A leucine on one of the target's strands sat in the middle of the binding site, where a strand and a helix of the binder met over it. The target was a PQQ-binding-like beta-propeller repeat protein from Anaerolineae, possibly a single domain of it, and the binder was an 87-residue minibinder. All structures and outcomes here came from computation, and none was measured in an experiment.

Target: MELASGKTIWQAQAKRNVTSSPTLAHEIVYVGSHDATVYALDATSGYVIWRFRARRPIVSSPTVHETVVFIGSADGNLYALDTDSGRQLWTYETKGQITCSPAVSHDAVYVGSTDGTLYCLSLRRGELRWRFDTDGRFIASPVITDDMVYIGSTNRTLYALPA

Starting design: QAAPGPLGEEYDLDIRVVASRLSPRQLERIRLVAAELRKIVEHVPDPEEVVRVEQRFLEAYDKGEYLRDPEGRRAFLRENGIPLRSQ

Structure prediction before any mutation:
Amino acid sequence: MELASGKTIWQAQAKRNVTSSPTLAHEIVYVGSHDATVYALDATSGYVIWRFRARRPIVSSPTVHETVVFIGSADGNLYALDTDSGRQLWTYETKGQITCSPAVSHDAVYVGSTDGTLYCLSLRRGELRWRFDTDGRFIASPVITDDMVYIGSTNRTLYALPA
Amino acid sequence: QAAPGPLGEEYDLDIRVVASRLSPRQLERIRLVAAELRKIVEHVPDPEEVVRVEQRFLEAYDKGEYLRDPEGRRAFLRENGIPLRSQ
Repeated sequence: MELASGKTIWQAQAKRNVTSSPTLAHEIVYVGSHDATVYALDATSGYVIWRFRARRPIVSSPTVHETVVFIGSADGNLYALDTDSGRQLWTYETKGQITCSPAVSHDAVYVGSTDGTLYCLSLRRGELRWRFDTDGRFIASPVITDDMVYIGSTNRTLYALPA
Repeated sequence: QAAPGPLGEEYDLDIRVVASRLSPRQLERIRLVAAELRKIVEHVPDPEEVVRVEQRFLEAYDKGEYLRDPEGRRAFLRENGIPLRSQ
């Protein structure tokens, strides 16, 4: 019985360790790798559709919203890439690492950085709408629920901000 | 500015609400989240693990898995190595 649960349909090889969870959207699997590459794989065949190379590892899961995939990198940048081509639409530079997954609500994207700041950026152009600075670090993904953004900081404070 | 939590213990969770325009429903939900998280994180001494547990709890809360199902709550606590009783 349990033998059938693990049948491999396809496999893909990254050059280094993969610690992020894959994100499936519209029959494409997006995964970040410690080789600093984001892979977009066809969900049916496993063929690589595109690759995007950041400057440092991608250790958090990608966030897909409509035709955009958002990728945080240890290089401190949030990348907004086209889901179908991997073309960079915009990027936003923080002063720390981004080790968590971004969250999207309405027309904004929220990302925490180890620089202690939570950034709220416009979805389409990556323009800063506001930032919220703390004396800790953000290493966990924001969670949007009840029209609130929740994010915990290593300063032992959980913040709740309007989404 | 961040302040110590209302309990003042090393495991105390401090929740800071940053907004004056929250609805009564949002405030009630924040209070429920705060009460439940205090019970959970008091058993988690590592600040980095606290933020991961908070994220996982809020994700389960958002899906309705945690607050509506006592068995789901117990499973969550078990999976995160948290005792099933709070102090």

That leucine was Leu158. The binder's first strand paired with the target backbone there and at Ala160, its second helix ran across the target from Ile139 to Asp146, and its first helix also reached Asp146. Throughout, residues numbered above 100 are the target's and the rest are the binder's.

## Mutant 1

The first mutant was Val18→Ile/Val33→Gln/Tyr61→Trp. In the binder, Val18 lay against the target's Phe132 and Leu161, Val33 grazed Tyr150, and Tyr61 rested on Thr145 and hydrogen-bonded to Asp146. It scored far below the starting design, with no reliable placement on the target. Crowding at 18, a polar group at 33 or the missing tyrosine hydroxyl could each have been responsible.

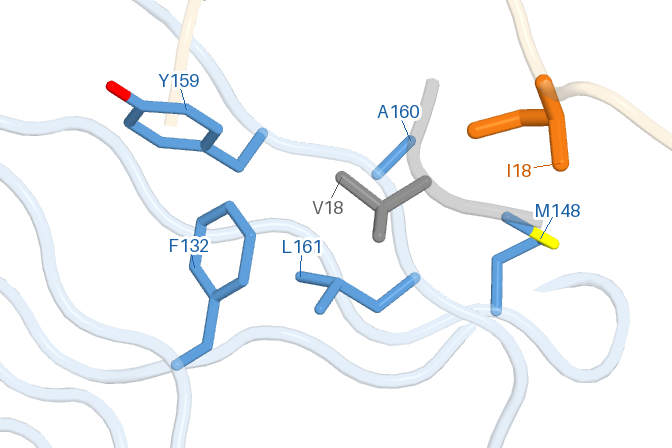
Val18→Ile overlaid on the earlier pose near Phe132 and Leu161, with the old side chain gray, the new one orange and target residues blue. Each close-up shows one of several predicted models, with close polar atoms joined by dashes; the text goes by what most predictions agree on, which may be fewer bonds.

## Mutant 2

Arg16→Phe/Val44→Glu/Arg52→Met replaced an arginine lying across the target's Thr157 and Tyr159, plus two residues that only brushed Arg156 and Ile139, respectively. The score fell far below that of the start. No dependable complex was predicted, leaving no contacts to explain the loss.

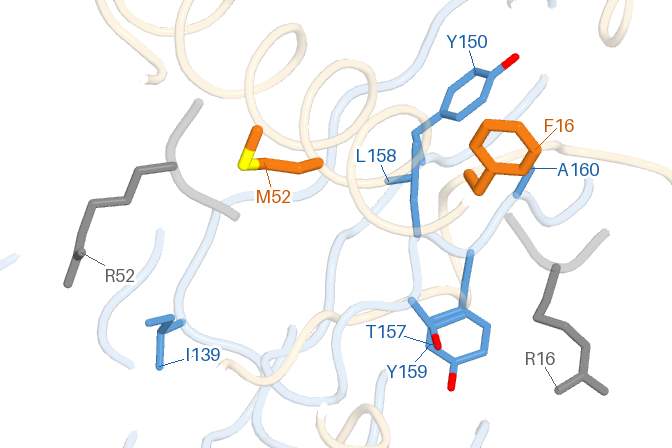
Arg16→Phe and Arg52→Met overlaid on the earlier pose, with target Thr157, Tyr159 and Ile139.

## Mutant 3

Asp14→Arg altered a strand residue whose contact was a backbone hydrogen bond to the target's Leu158. This mutant scored above the start and became the working design. The backbone bond persisted, but the arginine sat near the like-charged Arg156, so the contacts did not explain the gain. Arginine suits a β-strand better than aspartate does, which may have steadied the pairing.

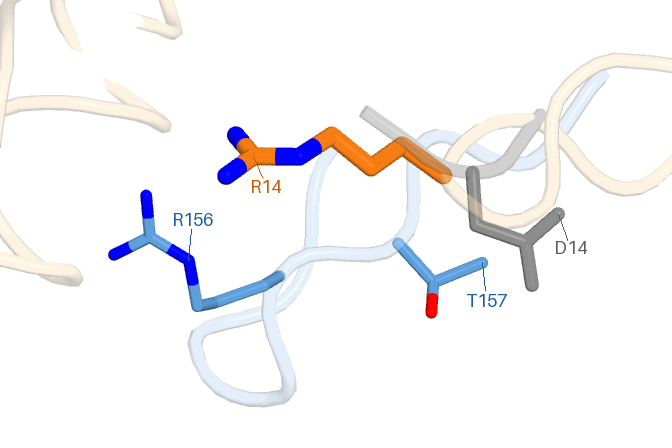
Asp14→Arg beside target Arg156 and Thr157.

## Mutant 4

Next came Val44→Ala/Pro47→Thr/Gln55→Asp. Val44 skimmed the target's Arg156, Pro47 touched Thr154, and Gln55 lay over Ala140 and Ser141, hydrogen-bonding to the latter's backbone. The result was far below the working design, and the binding mode was uncertain. Aspartate is shorter than glutamine and lacks its hydrogen-bond donor, making position 55 a plausible but unproven cause.

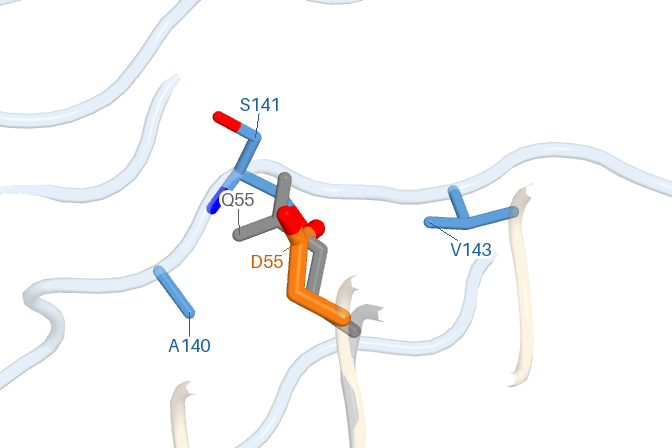
Gln55→Asp with target Ala140, Ser141 and Val143.

## Mutant 5

Glu54→Gly removed a side chain of the second helix that leaned on the target's Leu158. On its own, it put the score far below the working design's and left no trustworthy pose. Glycine's flexibility probably weakened the helix, which may have mattered more than the lost contact.

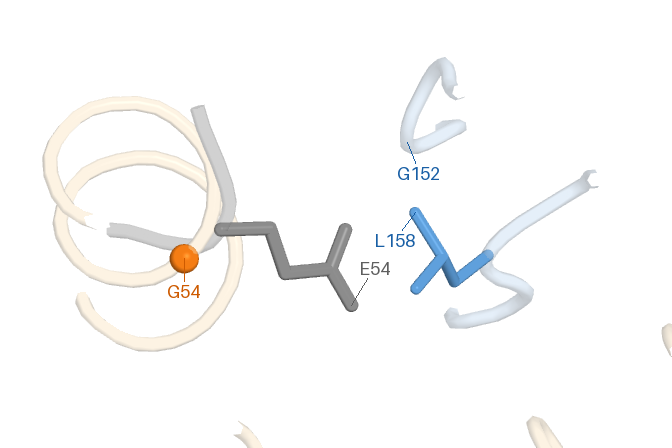
Glu54→Gly near target Gly152 and Leu158.

## Mutant 6

In Arg14→Met/Asp46→Pro/Arg52→Ser, the old Arg14 paired with the target's Leu158, Asp46 had no consistent partner, and Arg52 just reached Ile139. This combination scored far below the working design and could not be placed convincingly. Proline just ahead of the second helix and serine within it might have disturbed the fold, though the change at 14 could also have contributed.

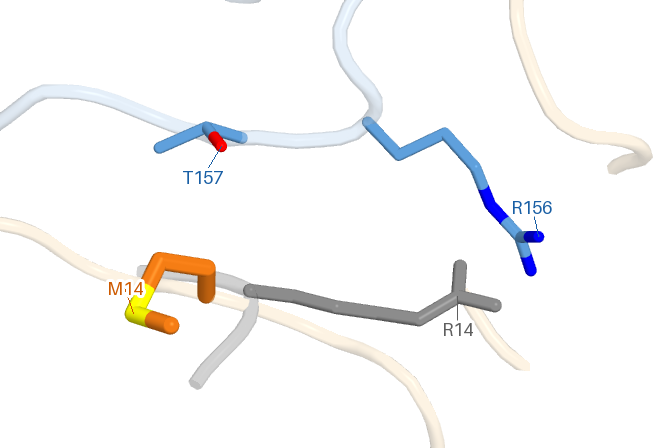
Arg14→Met beside target Arg156 and Thr157.

## Mutant 7

Ile15→Arg/Val18→Arg/Arg29→Trp changed three contacts: Ile15 with the target's Leu158, Val18 with Phe132 and Leu161, and a salt bridge from Arg29 to Asp146. The mutant came in far below the working design, without a credible docked structure. Two long, charged side chains on hydrophobic surface were likely costly, and tryptophan could not have kept the salt bridge.

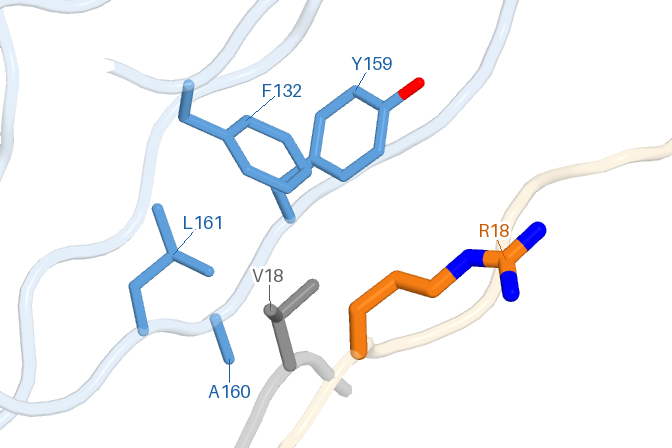
Val18→Arg with target Phe132, Tyr159 and Leu161.

## Mutant 8

Ala3→Leu/Val33→Ile/Asp62→Ala involved one residue away from the interface, a valine at the fringe of the target's Tyr150 and Leu158, and an aspartate hydrogen-bonded to Thr145. It scored above the working design, and all three mutations were carried forward. Ile33 now pressed against Tyr150, Ala62 still touched Thr145 without the hydrogen bond, and Leu3 made no lasting contact. Fuller hydrophobic packing at 33 or alanine's preference for helices could account for the gain.

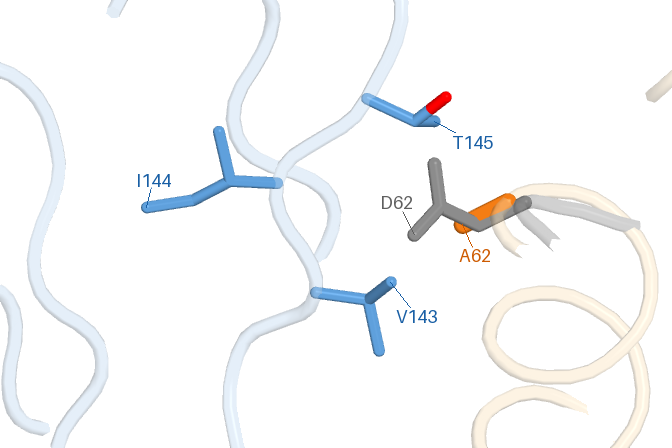
Asp62→Ala with target Val143, Ile144 and Thr145.

## Mutant 9

Arg14→Lys/Ile33→Arg/Gln55→Leu replaced the residues meeting the target's Leu158 backbone, Tyr150 ring and Ser141 backbone, respectively. Its score landed far below the working design's. Lys14 kept the strand pairing and touched Thr157, Arg33 formed a salt bridge with Asp146, and Leu55 turned to Leu158. Elsewhere, the binder's Glu48 left Arg137 and Ile139 for Arg156, and Gln26 lost its bond to Asp146. The new contacts apparently could not make up for those at Tyr150 and Ser141.

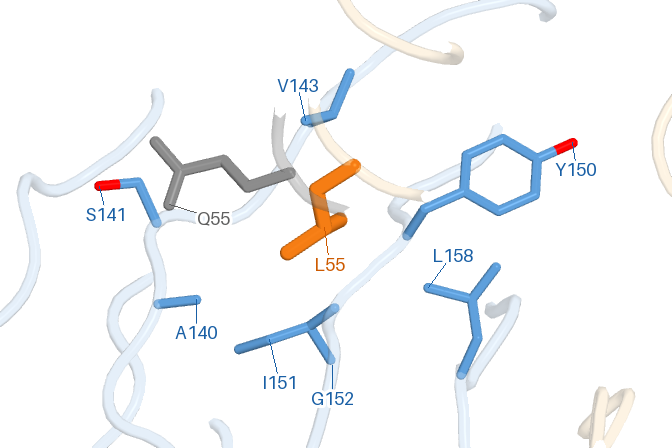
Gln55→Leu among target Ser141, Tyr150 and Leu158.

## Mutant 10

Arg16→Gln took the charge off a residue that lay on the target's Tyr159 and made backbone bonds to Leu158 and Ala160. It scored about level with the working design and was not kept. Glutamine preserved all these contacts, while the binder gained backbone bonds to Arg156 and its Leu58 slipped off Leu158. The positive charge at 16 seemed dispensable.

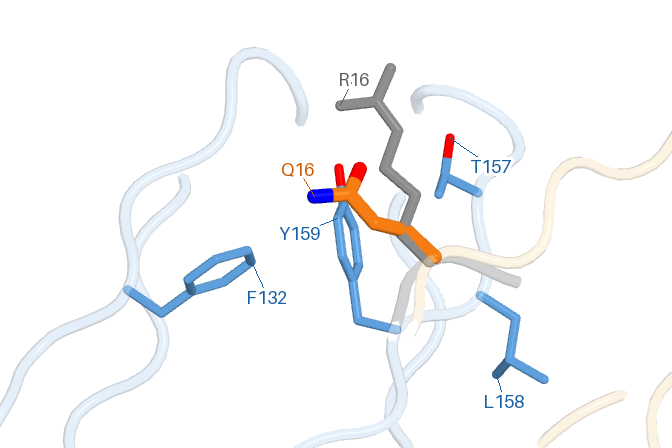
Arg16→Gln with target Thr157, Leu158 and Tyr159.

## Mutant 11

Pro47→Trp enlarged a residue at the start of the second helix, which by then rested on the target's Arg156. The score was essentially unchanged, so proline stayed. Tryptophan lay against the same arginine, suggesting that this spot had room for bulk but little reward for it.

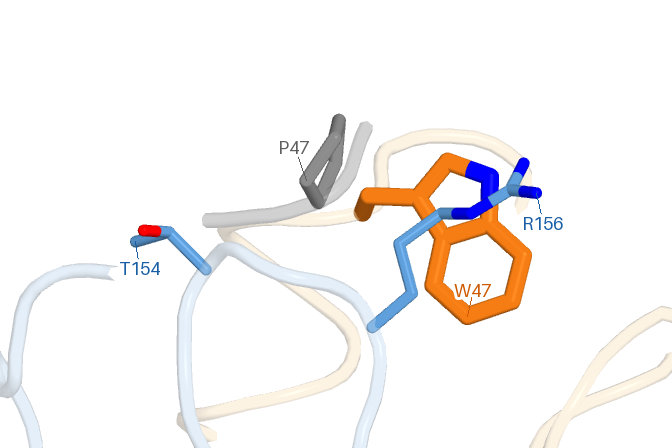
Pro47→Trp next to target Thr154 and Arg156.

## Mutant 12

Pro45→Phe/Gln55→Asn/Leu58→Lys altered a glancing contact with the target's Arg156, the hydrogen bond to Ser141, and a leucine nestled among Val143, Tyr150 and Leu158. The mutant dropped far below the working design, and its pose was unresolved. Lysine would have brought a charge into that hydrophobic patch, and asparagine may have been too short to reach Ser141.

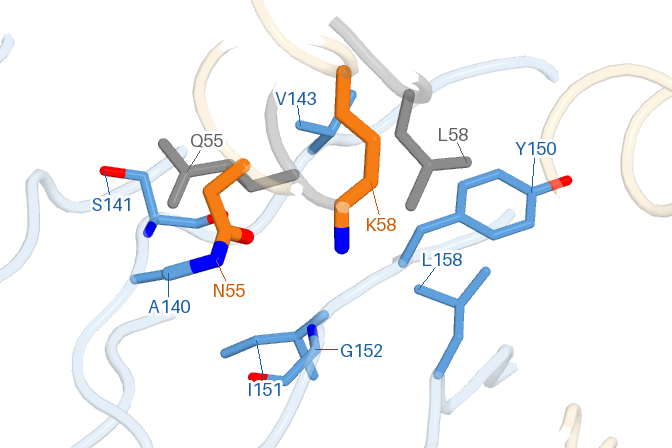
Leu58→Lys and Gln55→Asn with target Ser141, Val143, Tyr150 and Leu158.

## Mutant 13

Before Asp46→Tyr/Pro47→Tyr/Glu54→Asn, Asp46 had no regular partner, Pro47 touched the target's Arg156, and Glu54 touched Leu158. This mutant roughly matched the working design, which was retained. Tyr47 lay on Arg156, while Tyr46 and Asn54 made no stable contact. The binder's Arg14 gained a hydrogen bond to Thr157, but the Gln26–Asp146, Glu48–Arg137 and Val51–Ile139 contacts disappeared. Since the contact at 54 could be spared here, the earlier glycine more likely harmed the helix itself.

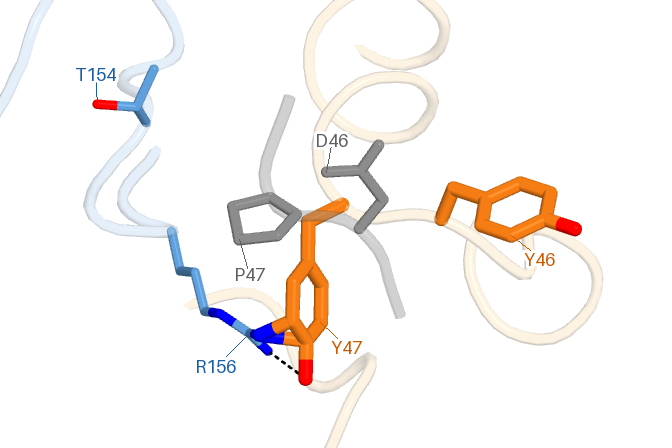
Pro47→Tyr and Asp46→Tyr near target Thr154 and Arg156.

## Mutant 14

Gln26→Arg/Glu48→Tyr/Tyr61→Arg swapped out three polar contacts: Gln26 and Tyr61 hydrogen-bonded to the target's Asp146, and Glu48 formed a salt bridge with Arg137. It scored far below the working design. The binder shifted, with Arg26 pairing with Asp147 and Tyr48 lying on Ile139 and Thr154, while Arg61 found no partner and Ala62 left Thr145. The bonds from 26 and 48 had been lost without penalty in the previous mutant, which pointed tentatively to Tyr61.

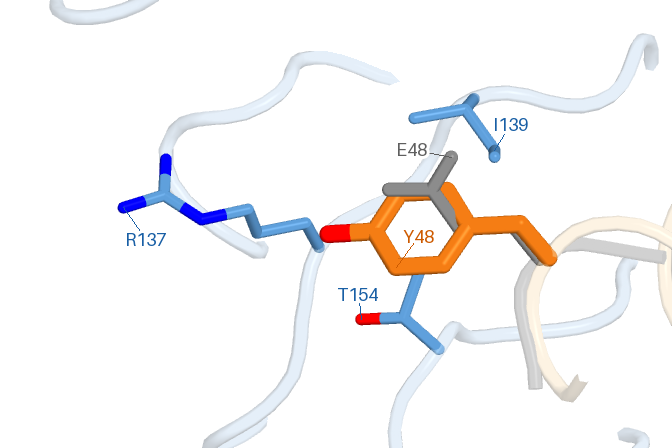
Glu48→Tyr with target Arg137, Ile139 and Thr154.

## Mutant 15

Ile15→Val/Arg16→Ile/Arg68→Ser changed two strand residues, lying on the target's Leu158 and Tyr159 respectively, and a loop residue outside the interface. Scoring above the working design, it took that design's place. Val15 stayed on Leu158, Ile16 covered both Thr157 and Tyr159, and Ser68 remained out of contact. The binder's Arg14 gained a hydrogen bond to Thr157, although Leu58 lost touch with Leu158. Two β-branched residues may have stiffened the strand and improved its packing, but neither was tested alone.

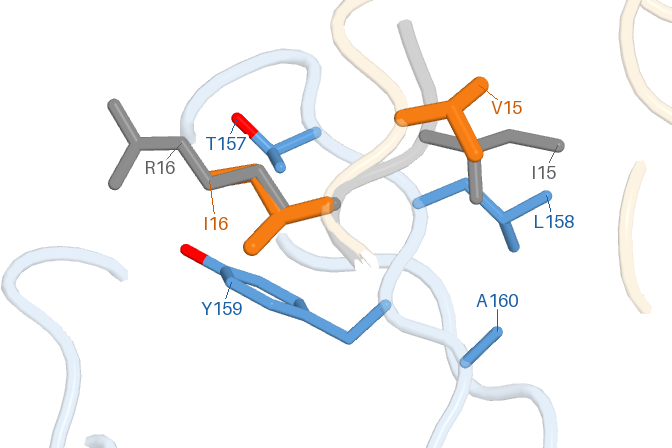
Arg16→Ile and Ile15→Val against target Thr157, Leu158 and Tyr159.

## Mutant 16

Arg14→Lys/Gln26→Gly/Ile30→Met replaced side chains that hydrogen-bonded to the target's Thr157, hydrogen-bonded to the Asp146 backbone and lay on Tyr150, respectively. The mutant scored below the working design and was set aside. Lys14 kept the backbone pairing but not the Thr157 hydrogen bond, Gly26 made no contact, and Met30 remained on Tyr150. The binder's Ala19 and Ala62 also came away from Pro162 and Thr145. The lost bonds, or another glycine within a helix, could explain the decline.

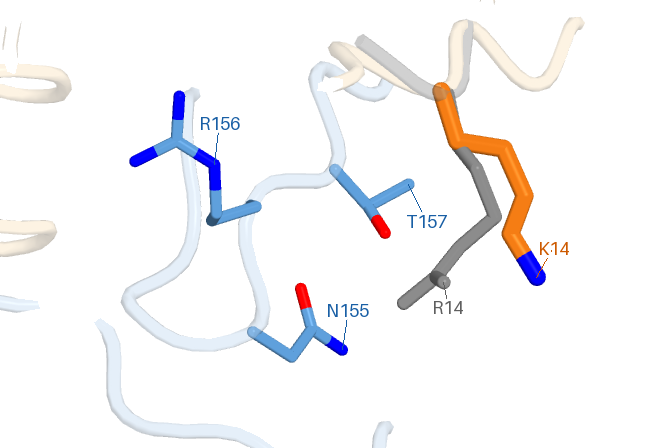
Arg14→Lys with target Asn155, Arg156 and Thr157.

## The final design

Mutant 15 was the best overall, scoring far above the start with a confidently predicted interface. It carried Ala3→Leu/Asp14→Arg/Ile15→Val/Arg16→Ile/Val33→Ile/Asp62→Ala/Arg68→Ser.

Final design: QALPGPLGEEYDLRVIVVASRLSPRQLERIRLIAAELRKIVEHVPDPEEVVRVEQRFLEAYAKGEYLSDPEGRRAFLRENGIPLRSQ

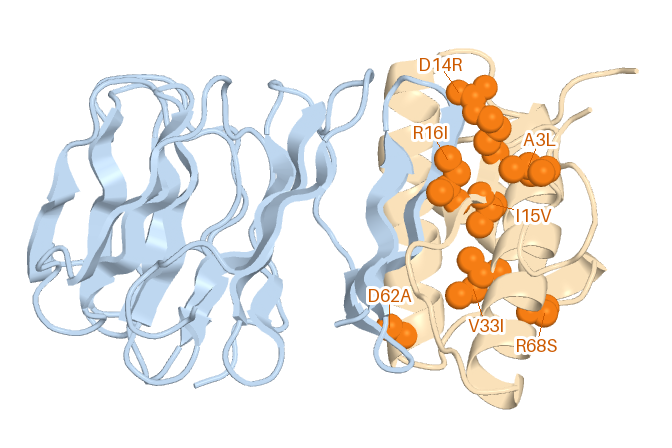
The final complex, with the target pale blue, the binder pale orange and side chains differing from the start as orange spheres.

The predictions favored a binder strand paired with the target's Arg156, Leu158 and Ala160. Arginine was preferred to aspartate at binder position 14, the only gain traced to a single mutation. Valine and isoleucine suited 15 and 16, and Val18 fitted against Phe132 and Leu161. From the helices, the favored arrangement was hydrophobic: Ile30 and Ile33 on Tyr150, Val51 by Ile139 and Ala140, Leu58 on Val143 and Tyr150, and Ala62 on Thr145.

Among the polar contacts, Gln55 at the Ser141 backbone and Tyr61 at Asp146 looked most worth keeping. Every mutant replacing either scored far lower, though always with other mutations present. The Glu48 salt bridge and Gln26 hydrogen bond appeared more expendable, and position 47 tolerated aromatic rings. The predictions argued against glycine within the helices, most clearly at 54, and more tentatively against charged side chains at the hydrophobic positions 15, 18, 33 and 58.